# Antibody substitutions against a YacL family protein

The target is a YacL family protein from Pasteurella skyensis.

Target sequence: MEYQFTRTALGMIAKCSMEHEAFAYWINNELEGTSDLTLILNKVAECKKVYPSPFEWSLKGKEYSLYIENDEVTVKANNLAATNIEKEQLEEGFDFYTQESFAICGIDDFEQFLLAYQSF

Starting antibody Fv, with the heavy (HC) and light (LC) chains each numbered sequentially: VH: EVQLVESGGDLVKPGGSLKLSCAASRFPLRIYQMSWVRQTPDKRLEWVATISLLGSSTYYPDSVKGRFTISRDNAKNTLYLQMSSLRSEDTAMYYCARDEFFLMDYWGQGTSVTVSS VL: DVVMTQTPLSLPVSLGDQASISCRSSQSLLNYNGKNLLHWYLQKPGQSPKVLMYKASNRFSGVSDRFSGSGSGTDFTLKISRVEAEDLGVYFCSQYYTNPITFGAGTKLELK

This is the structural model for those sequences.
């Protein structure tokens, strides 16, 4: 997962590579300060601690929700309509719709992303 | 509506191999964990394999570990189960299931595997 | 492995009856977050299994409120307040607390 941070007058802006754009949209628009970031980093640590027990946790946002499920982390747009998206994805290919509405990475890549965001 | 269609079930001899396929339609396979579950002739359900969204993790019970391999081709919207060293106790109806973190919320109609001398 | 014991294995009923199906695990299914890692499935005659309840007490989307799940730790119950013909079939509980995922042997709900 590749990403870049830019500090602006209104705050930090993250950009992610094409496959991971939804992570950038999520972190830019859904985090409510350092308390959310600390909560999420603690959940990443908890996930690793309880291994090999199954771990699942989610944080619902206004437009995007975060899911930690074992060693994989996903961001999903909350308005992902199953019927329309399923038909369109099958006819036109998945990557068209998943770039803005869905992203996934390994939990270690996600932790690195968060730590980089935190330290920037 | 969501569809899962299994294929590749057959009659094989002990020690033989089969590859099962599961074609998904009307939903993108890549956004779901996927599982295989079998129903034995006595109607018991037995979990067989699970593959994570990225395929970074695969999970098996000891009864099939080392003999079965779950895989996915997200570009083809297809799930696979490669079975080898088949035994009579592997005789079952094999279901492909869409999986919300070990909640199998949609199951295919199954493909029948019979392992007999 | 976690053994899931369902009782009864067969439950004859008349339409309109209440029904109660038990599922007991050989170890606690209560995870670190206080959630019970147990699901219920229904397999109607000639059909594949379908999800009914998740995490012991939550109805899956579209499931009638005649169904309720209860219990914690090792003892779980599925109740049907008024049995209808569409409820007939085999009920399975499953656990995912630990690998391997295991199912109960099923409870067949059938007409007297």
């Amino acid at each position: 997962m590749e990403y870049q941070f830019t500090r602006t007058a209104l705050g930090m802006i993250a950009k992610c590579s094409m496959e991971h754009e939804a992570f950038a949209y999520w972190i830019n628009n859904e985090l409510e300060g350092t308390s959310d970031l600390t909560l999420i980093l603690n959940k990443v640590a908890e996930c690793k601690k309880v291994y090999p027990s199954p771990f699942e946790w989610s944080l619902k946002g206004k437009e995007y929700s975060l899911y930690i499920e074992n060693d994989e982390v996903t961001v999903k747009a909350n308005n992902l309509a199953a019927t329309n998206i399923e038909k369109e994805q099958l006819e036109e290919g998945f990557d068209f719709y998943t770039q803005e509405s869905f992203a996934i990475c390994g939990i270690d890549d996600f932790e690195q992303f968060l730590l980089a965001y935190q330290s920037f | 509506e969501v569809q899962l269609v299994e294929s590749g079930g057959d009659l094989v001899k002990p020690g033989g191999s089969l590859k099962l396929s599961c074609a998904a339609s009307r939903f993108p396979l890549r956004i779901y964990q996927m599982s295989w579950v079998r129903q034995t002739p006595d109607k018991r359900l037995e979990w067989v394999a699970t593959i994570s969204l990225l395929g970074s993790s695969t999970y098996y019970p000891d009864s099939v570990k080392g003999r079965f391999t779950i895989s996915r081709d997200n570009a083809k919207n297809t799930l696979y189960l490669q079975m080898s060293s088949l035994r009579s106790e592997d005789t079952a109806m094999y279901y492909c299931a869409r999986d919300e973190f070990f909640l199998m919320d949609y199951w295919g109609q199954g493909t029948s595997v019979t392992v007999s001398s | 492995d976690v053994v899931m014991t369902q009782t009864p294995l067969s439950l004859p009923v008349s339409l309109g009856d209440q029904a109660s199906i038990s599922c007991r695990s050989s170890q606690s299914l209560l995870n670190y977050n206080g959630k019970n890692l147990l699901h219920w499935y229904l397999q109607k005659p000639g059909q594949s299994p379908k999800v009914l309840m998740y995490k012991a007490s939550n109805r899956f989307s579209g499931v009638s409120d005649r169904f309720s799940g209860s219990g914690s730790g090792t003892d779980f119950t599925l109740k049907i307040s008024r049995v209808e013909a569409e409820d007939l079939g085999v009920y399975f509980c499953s656990q995912y607390y630990t690998n391997p995922i295991t199912f109960g042997a099923g409870t067949k709900l059938e007409l007297k």

All structures and binding changes here are computed predictions, and none has been confirmed by measurement.

Round 1. LC N99Y replaces a CDR-L3 asparagine that has no steady contact with the target. The variant is predicted to bind neither more strongly nor more weakly than the starting design, which remains the reference. The tyrosine lies against target Pro52 and Pro54 and hydrogen-bonds to Asn70. However, the pose shifts and HC Phe101 leaves target Pro54 and Phe55, so gains and losses may cancel.

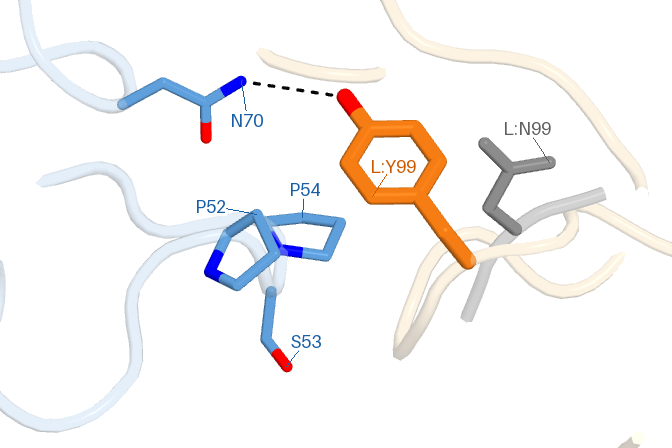
LC N99Y near target Pro52, Pro54 and Asn70, with the old side chain gray, the new one orange and target residues blue. Here and below, any dashes link polar atoms that lie close in one sampled model; a bond that most other predictions lack is treated as absent in the text.

Round 2. HC L53I changes a CDR-H2 leucine that touches target Phe102 and Ile104 and hydrogen-bonds to Glu72 through the backbone. Binding is predicted to be tighter, and the variant becomes the reference. Isoleucine keeps the Glu72 bond and the Ile104 contact but lets go of target Phe102. The contacts alone don't explain the gain, though a beta-branched side chain may steady the loop.

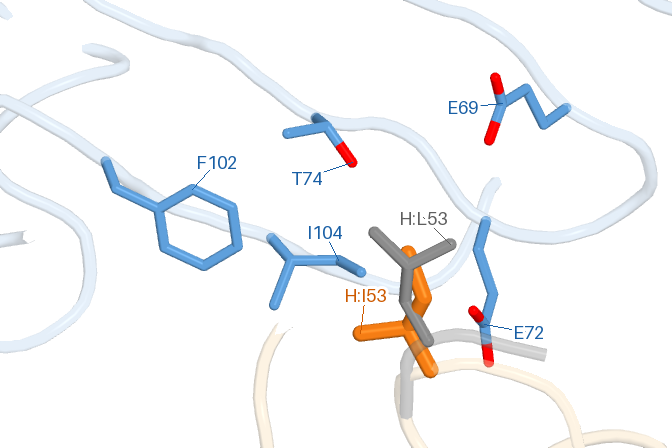
HC L53I with target Glu72, Phe102 and Ile104.

Round 3. HC S52L swaps out a CDR-H2 serine that hydrogen-bonds to target Glu72. In the model, this binder engages the target less tightly than the reference does, and it is dropped. Leucine rests against Glu72 but cannot donate a side-chain hydrogen bond, and nearby HC Ser56 loses its bonds to target Asp71 and Glu72. Crowding these carboxylates with a hydrocarbon probably leaves them short of polar partners.

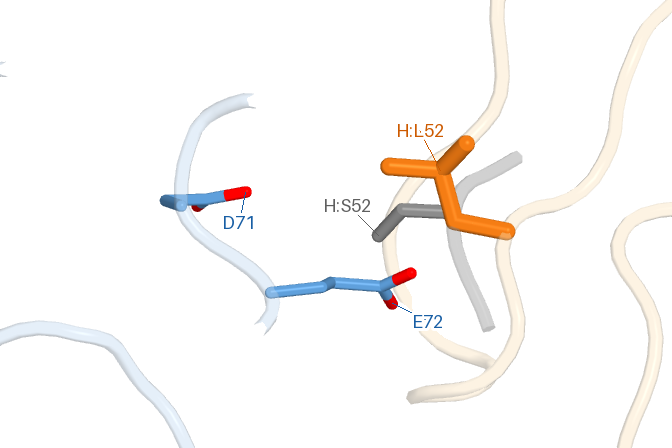
HC S52L beside target Asp71 and Glu72.

Round 4. HC R30M replaces a CDR-H1 arginine that hydrogen-bonds to the backbone of target Tyr97. The variant comes out neither stronger nor weaker in predicted binding, so the reference stands. Methionine gives up the bond and only grazes target Thr98 and Phe102, which suggests that the bond contributes little.

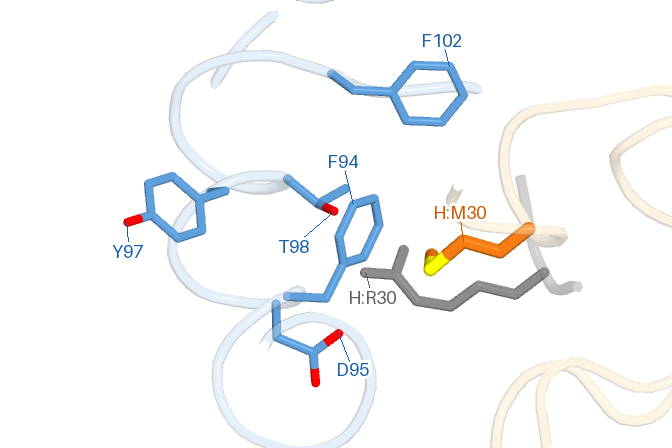
HC R30M with target Tyr97, Thr98 and Phe102.

Round 5. HC P28Y changes a CDR-H1 proline with no consistent target contact. Its predicted binding is indistinguishable from that of the reference, and the proline stays. The tyrosine nestles among target Leu80, Ile85, Leu90, Phe94 and Tyr97, a natural setting for an aromatic ring. Meanwhile, HC Arg30 and Ile31 lose their hold on target Tyr97, and HC Ser57 loses its bond to Asp71. The new packing seems to come at the expense of existing contacts.

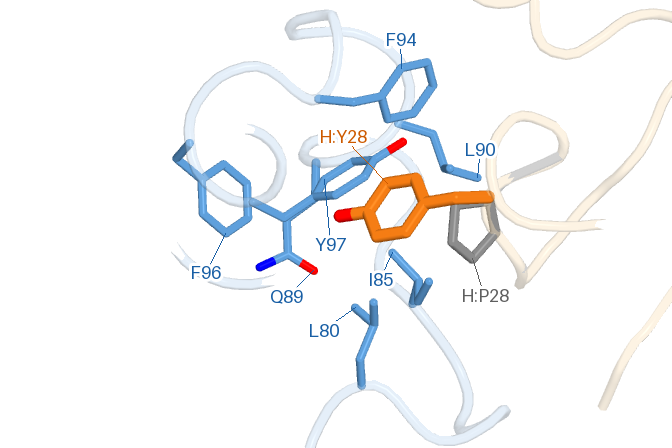
HC P28Y among target Leu80, Ile85, Leu90, Phe94 and Tyr97, with the old binder laid onto the new pose.

Round 6. HC Q33W replaces another CDR-H1 residue that makes no lasting contact, this time a glutamine. The binder bearing it is predicted to engage the target more tightly, and it becomes the reference. Tryptophan lies against target Glu69 and hydrogen-bonds to it, while HC Ser52 settles against Glu72. The indole probably suits this acidic patch because it offers both a broad packing surface and an NH donor.

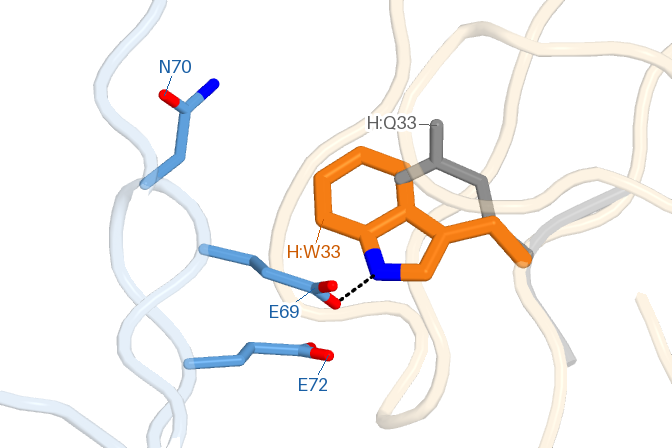
HC Q33W with target Glu69, Asn70 and Glu72.

Round 7. HC S52N + HC S56R changes two CDR-H2 serines. Ser52 touches and hydrogen-bonds to target Glu72, and Ser56 bonds to both Asp71 and Glu72. The variant is the stronger binder by prediction, and both substitutions are carried forward. Asn52 now bonds to Asp71 as well as Glu72, Arg56 merely brushes target Gly106, and HC Trp33 moves its hydrogen bond from Glu69 to Glu72. Asparagine may supply the polar partner that leucine could not, and arginine may complement the local negative charge, but neither is tested alone.

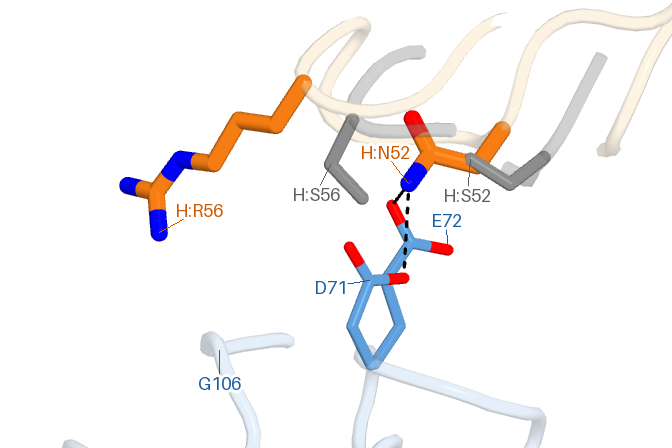
HC S52N + HC S56R with target Asp71, Glu72 and Gly106.

Round 8. HC F101R replaces the CDR-H3 phenylalanine that sits against target Pro54, Phe55, Glu56, Glu69 and Asn70. Binding is expected to be looser than for the reference, which is kept. The pose shifts, and arginine lies along target Glu56 and Tyr67, with a backbone hydrogen bond to Glu69. It forms no salt bridge despite the nearby glutamates, and it leaves Pro54 and Phe55. The ring's packing likely matters more here than a positive charge.

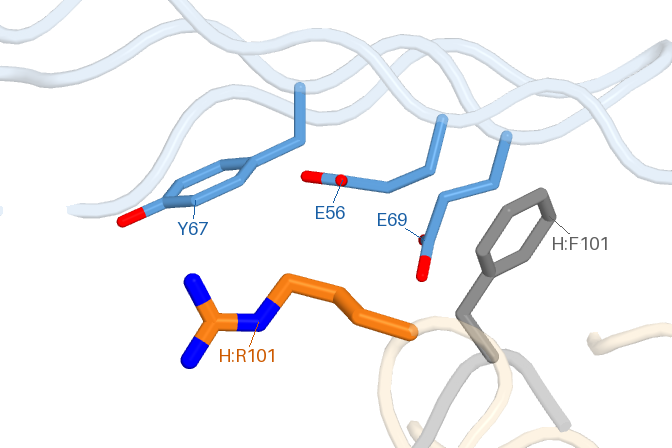
HC F101R with target Glu56, Tyr67 and Glu69, with the old binder laid onto the new pose.

Round 9. HC L54R + HC F102M alters two loops. In CDR-H2, Leu54 touches target Glu72, Ile104 and Cys105 and makes a backbone hydrogen bond to Glu72. In CDR-H3, Phe102 only skims target Pro54 and Asn70. This binder is predicted to engage the target far less tightly than the reference does, and the pair is discarded. The model finds no reliable placement for it, so there are no contacts to interpret, and this round cannot assign the loss to either substitution.

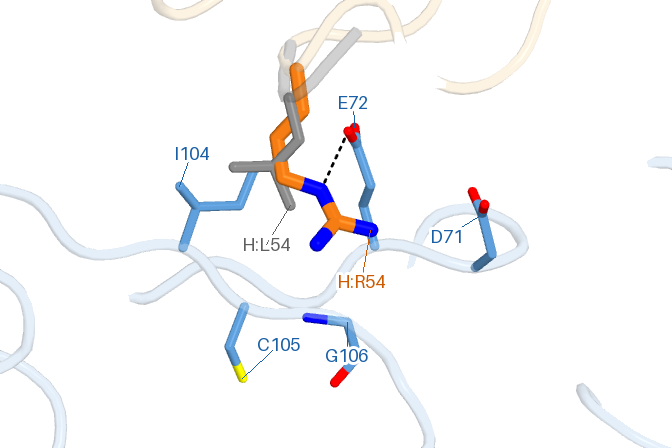
HC L54R with target Asp71, Glu72, Ile104, Cys105 and Gly106.

Round 10. HC L54H + LC L37V changes the same HC leucine along with a CDR-L1 leucine that lightly touches target Pro54. The variant is a far weaker binder in the prediction, and the reference holds. The pose shifts: His54 meets target Glu100 instead of Glu72, Ile104 and Cys105, while Val37 just reaches target Gln4. HC Asn52 also loses its bond to Asp71. Dislodging CDR-H2 plausibly explains the loss, although either substitution could be responsible.

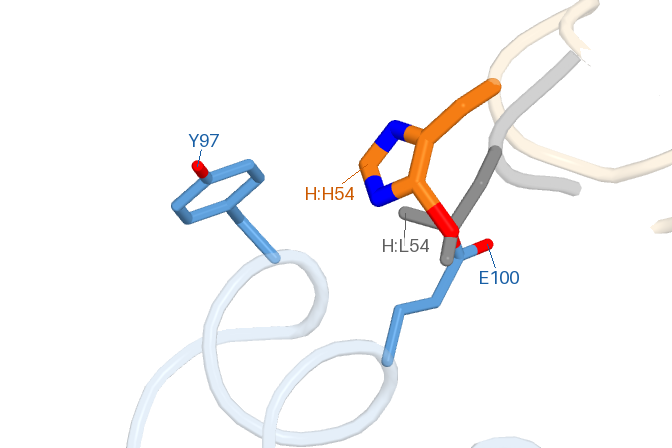
HC L54H with target Tyr97 and Glu100, with the old binder laid onto the new pose.

Round 11. HC L103S replaces a CDR-H3 leucine that has no steady target contact. Predicted binding is looser than for the reference, so the leucine stays. Serine makes no steady contact either, but HC Phe101 comes away from target Pro54 and Phe55, and HC Tyr59 loses its bond to Asn70. HC Asp99 also ends up near the like-charged target Glu69. The leucine may work indirectly, holding the loop in a shape that presents Phe101.

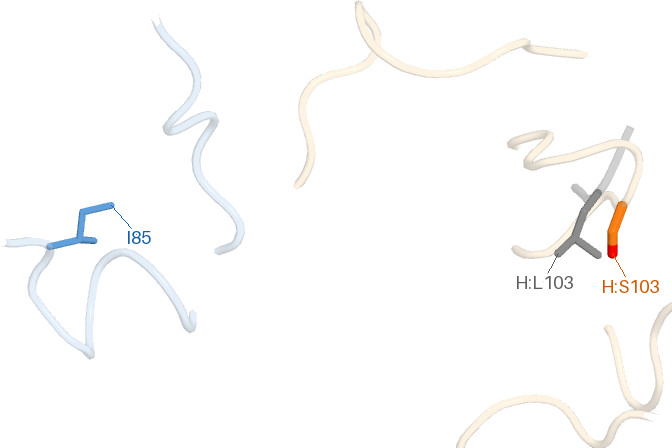
HC L103S with target Ile85.

Round 12. HC F101N returns to the phenylalanine that spans target Pro54, Phe55, Glu56, Glu69 and Asn70. The binder bearing it is modelled as engaging the target less tightly, and it is set aside. Asparagine hydrogen-bonds to Glu56 and Glu69, and HC Phe102 moves onto target Pro54 and Phe55. However, HC Trp33 stops resting on Glu69, and HC Tyr59 loses its bond to Asn70. As with arginine, polar contacts apparently cannot make up for the ring.

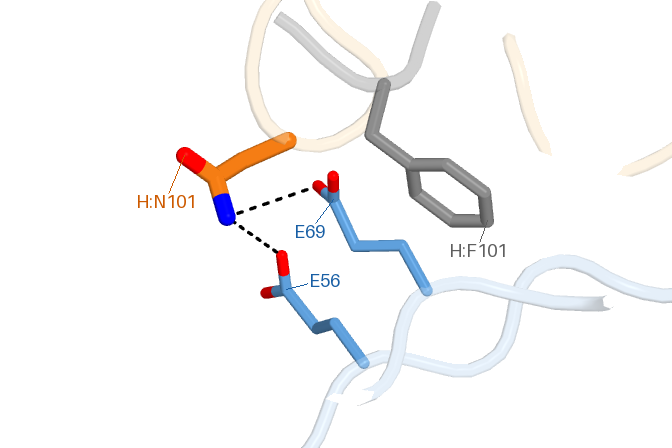
HC F101N with target Glu56 and Glu69, with the old binder laid onto the new pose.

Round 13. LC N99L revisits the CDR-L3 asparagine, which still has no steady contact. The variant is the stronger predicted binder and becomes the reference. The pose shifts, and both the leucine and HC Phe102 settle against target Pro54. HC Arg98 gains a salt bridge with target Glu86 and HC Ser57 a hydrogen bond to Tyr51, while LC Tyr32 leaves Val50. Tyrosine also reached Pro54 in round 1, on an earlier reference, but displaced HC Phe101. The smaller leucine may help because it shares that surface.

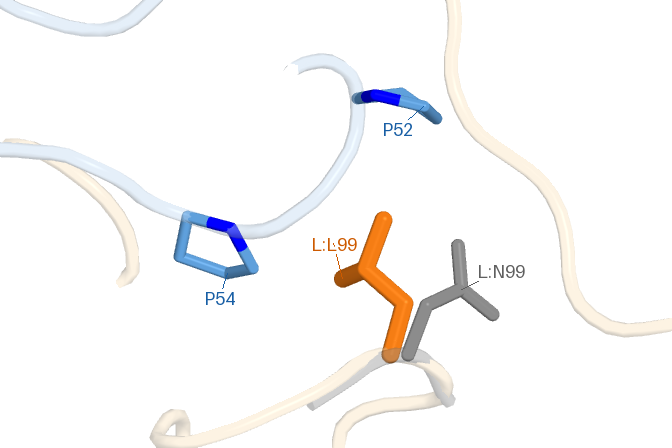
LC N99L with target Pro52 and Pro54, with the old binder laid onto the new pose.

Round 14. HC L54R, now on its own, replaces the leucine that contacts target Glu72, Ile104 and Cys105. Its predicted binding is indistinguishable from that of the reference, which is retained. Arginine preserves those contacts and the backbone bond, and it adds a salt bridge with Glu72. Its long aliphatic stem probably stands in for leucine, while the cost of stripping water from the charges may offset the bridge. This points toward HC F102M, or the combination, as the trouble in round 9, although the reference has since changed.

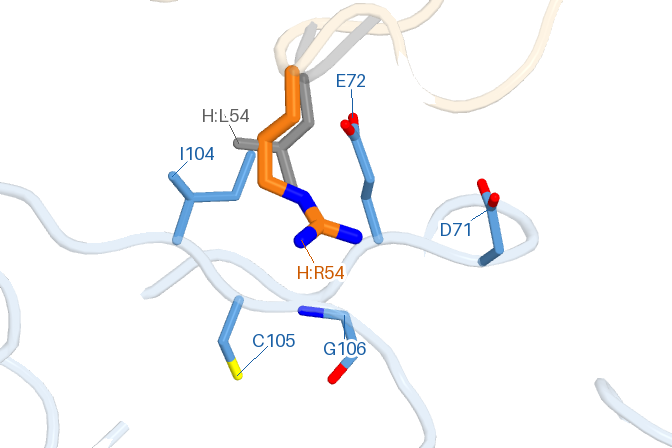
HC L54R with target Glu72, Ile104 and Cys105.

The best design overall is the round 13 variant, carrying HC Q33W + HC S52N + HC L53I + HC S56R + LC N99L. It is predicted to bind far more strongly than the starting design, with a confidently modelled interface.

Final sequence: VH: EVQLVESGGDLVKPGGSLKLSCAASRFPLRIYWMSWVRQTPDKRLEWVATINILGRSTYYPDSVKGRFTISRDNAKNTLYLQMSSLRSEDTAMYYCARDEFFLMDYWGQGTSVTVSS VL: DVVMTQTPLSLPVSLGDQASISCRSSQSLLNYNGKNLLHWYLQKPGQSPKVLMYKASNRFSGVSDRFSGSGSGTDFTLKISRVEAEDLGVYFCSQYYTLPITFGAGTKLELK

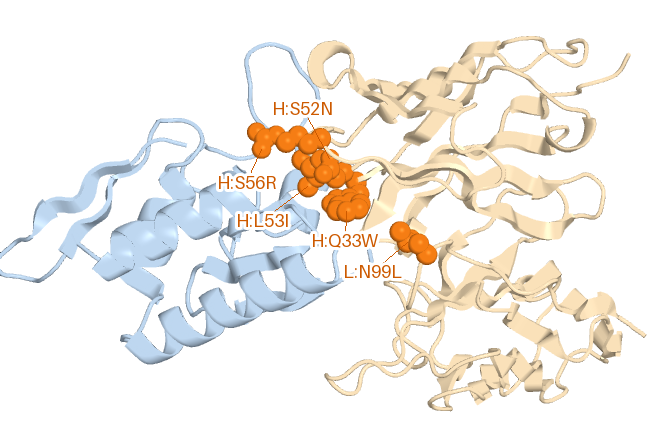
The whole final complex, with the target pale blue, the binder pale orange and side chains that differ from the start as orange spheres.

So what does this target want? Around its acidic Glu69, Asp71 and Glu72, the predictions favor hydrogen-bond donors: tryptophan at HC 33, and a small polar residue at HC 52, best seen as asparagine paired with HC Arg56. Beside target Ile104, they favor isoleucine at HC 53 and a side chain with aliphatic reach at HC 54, where leucine and arginine both serve.

Around target Pro54 and Phe55, they favor nonpolar packing from phenylalanine at HC 101 and leucine at LC 99, with HC Leu103 probably supporting CDR-H3. The final model also has salt bridges from HC Arg98 to target Glu86 and from LC Lys55 to target Glu56, though neither position was varied.

The predictions argue against leucine at HC 52, arginine or asparagine at HC 101, serine at HC 103, and the pairs HC L54R + HC F102M and HC L54H + LC L37V. Tyrosine at HC 28 or LC 99 brings no predicted gain, which suggests that new contacts are worth little when they displace existing ones.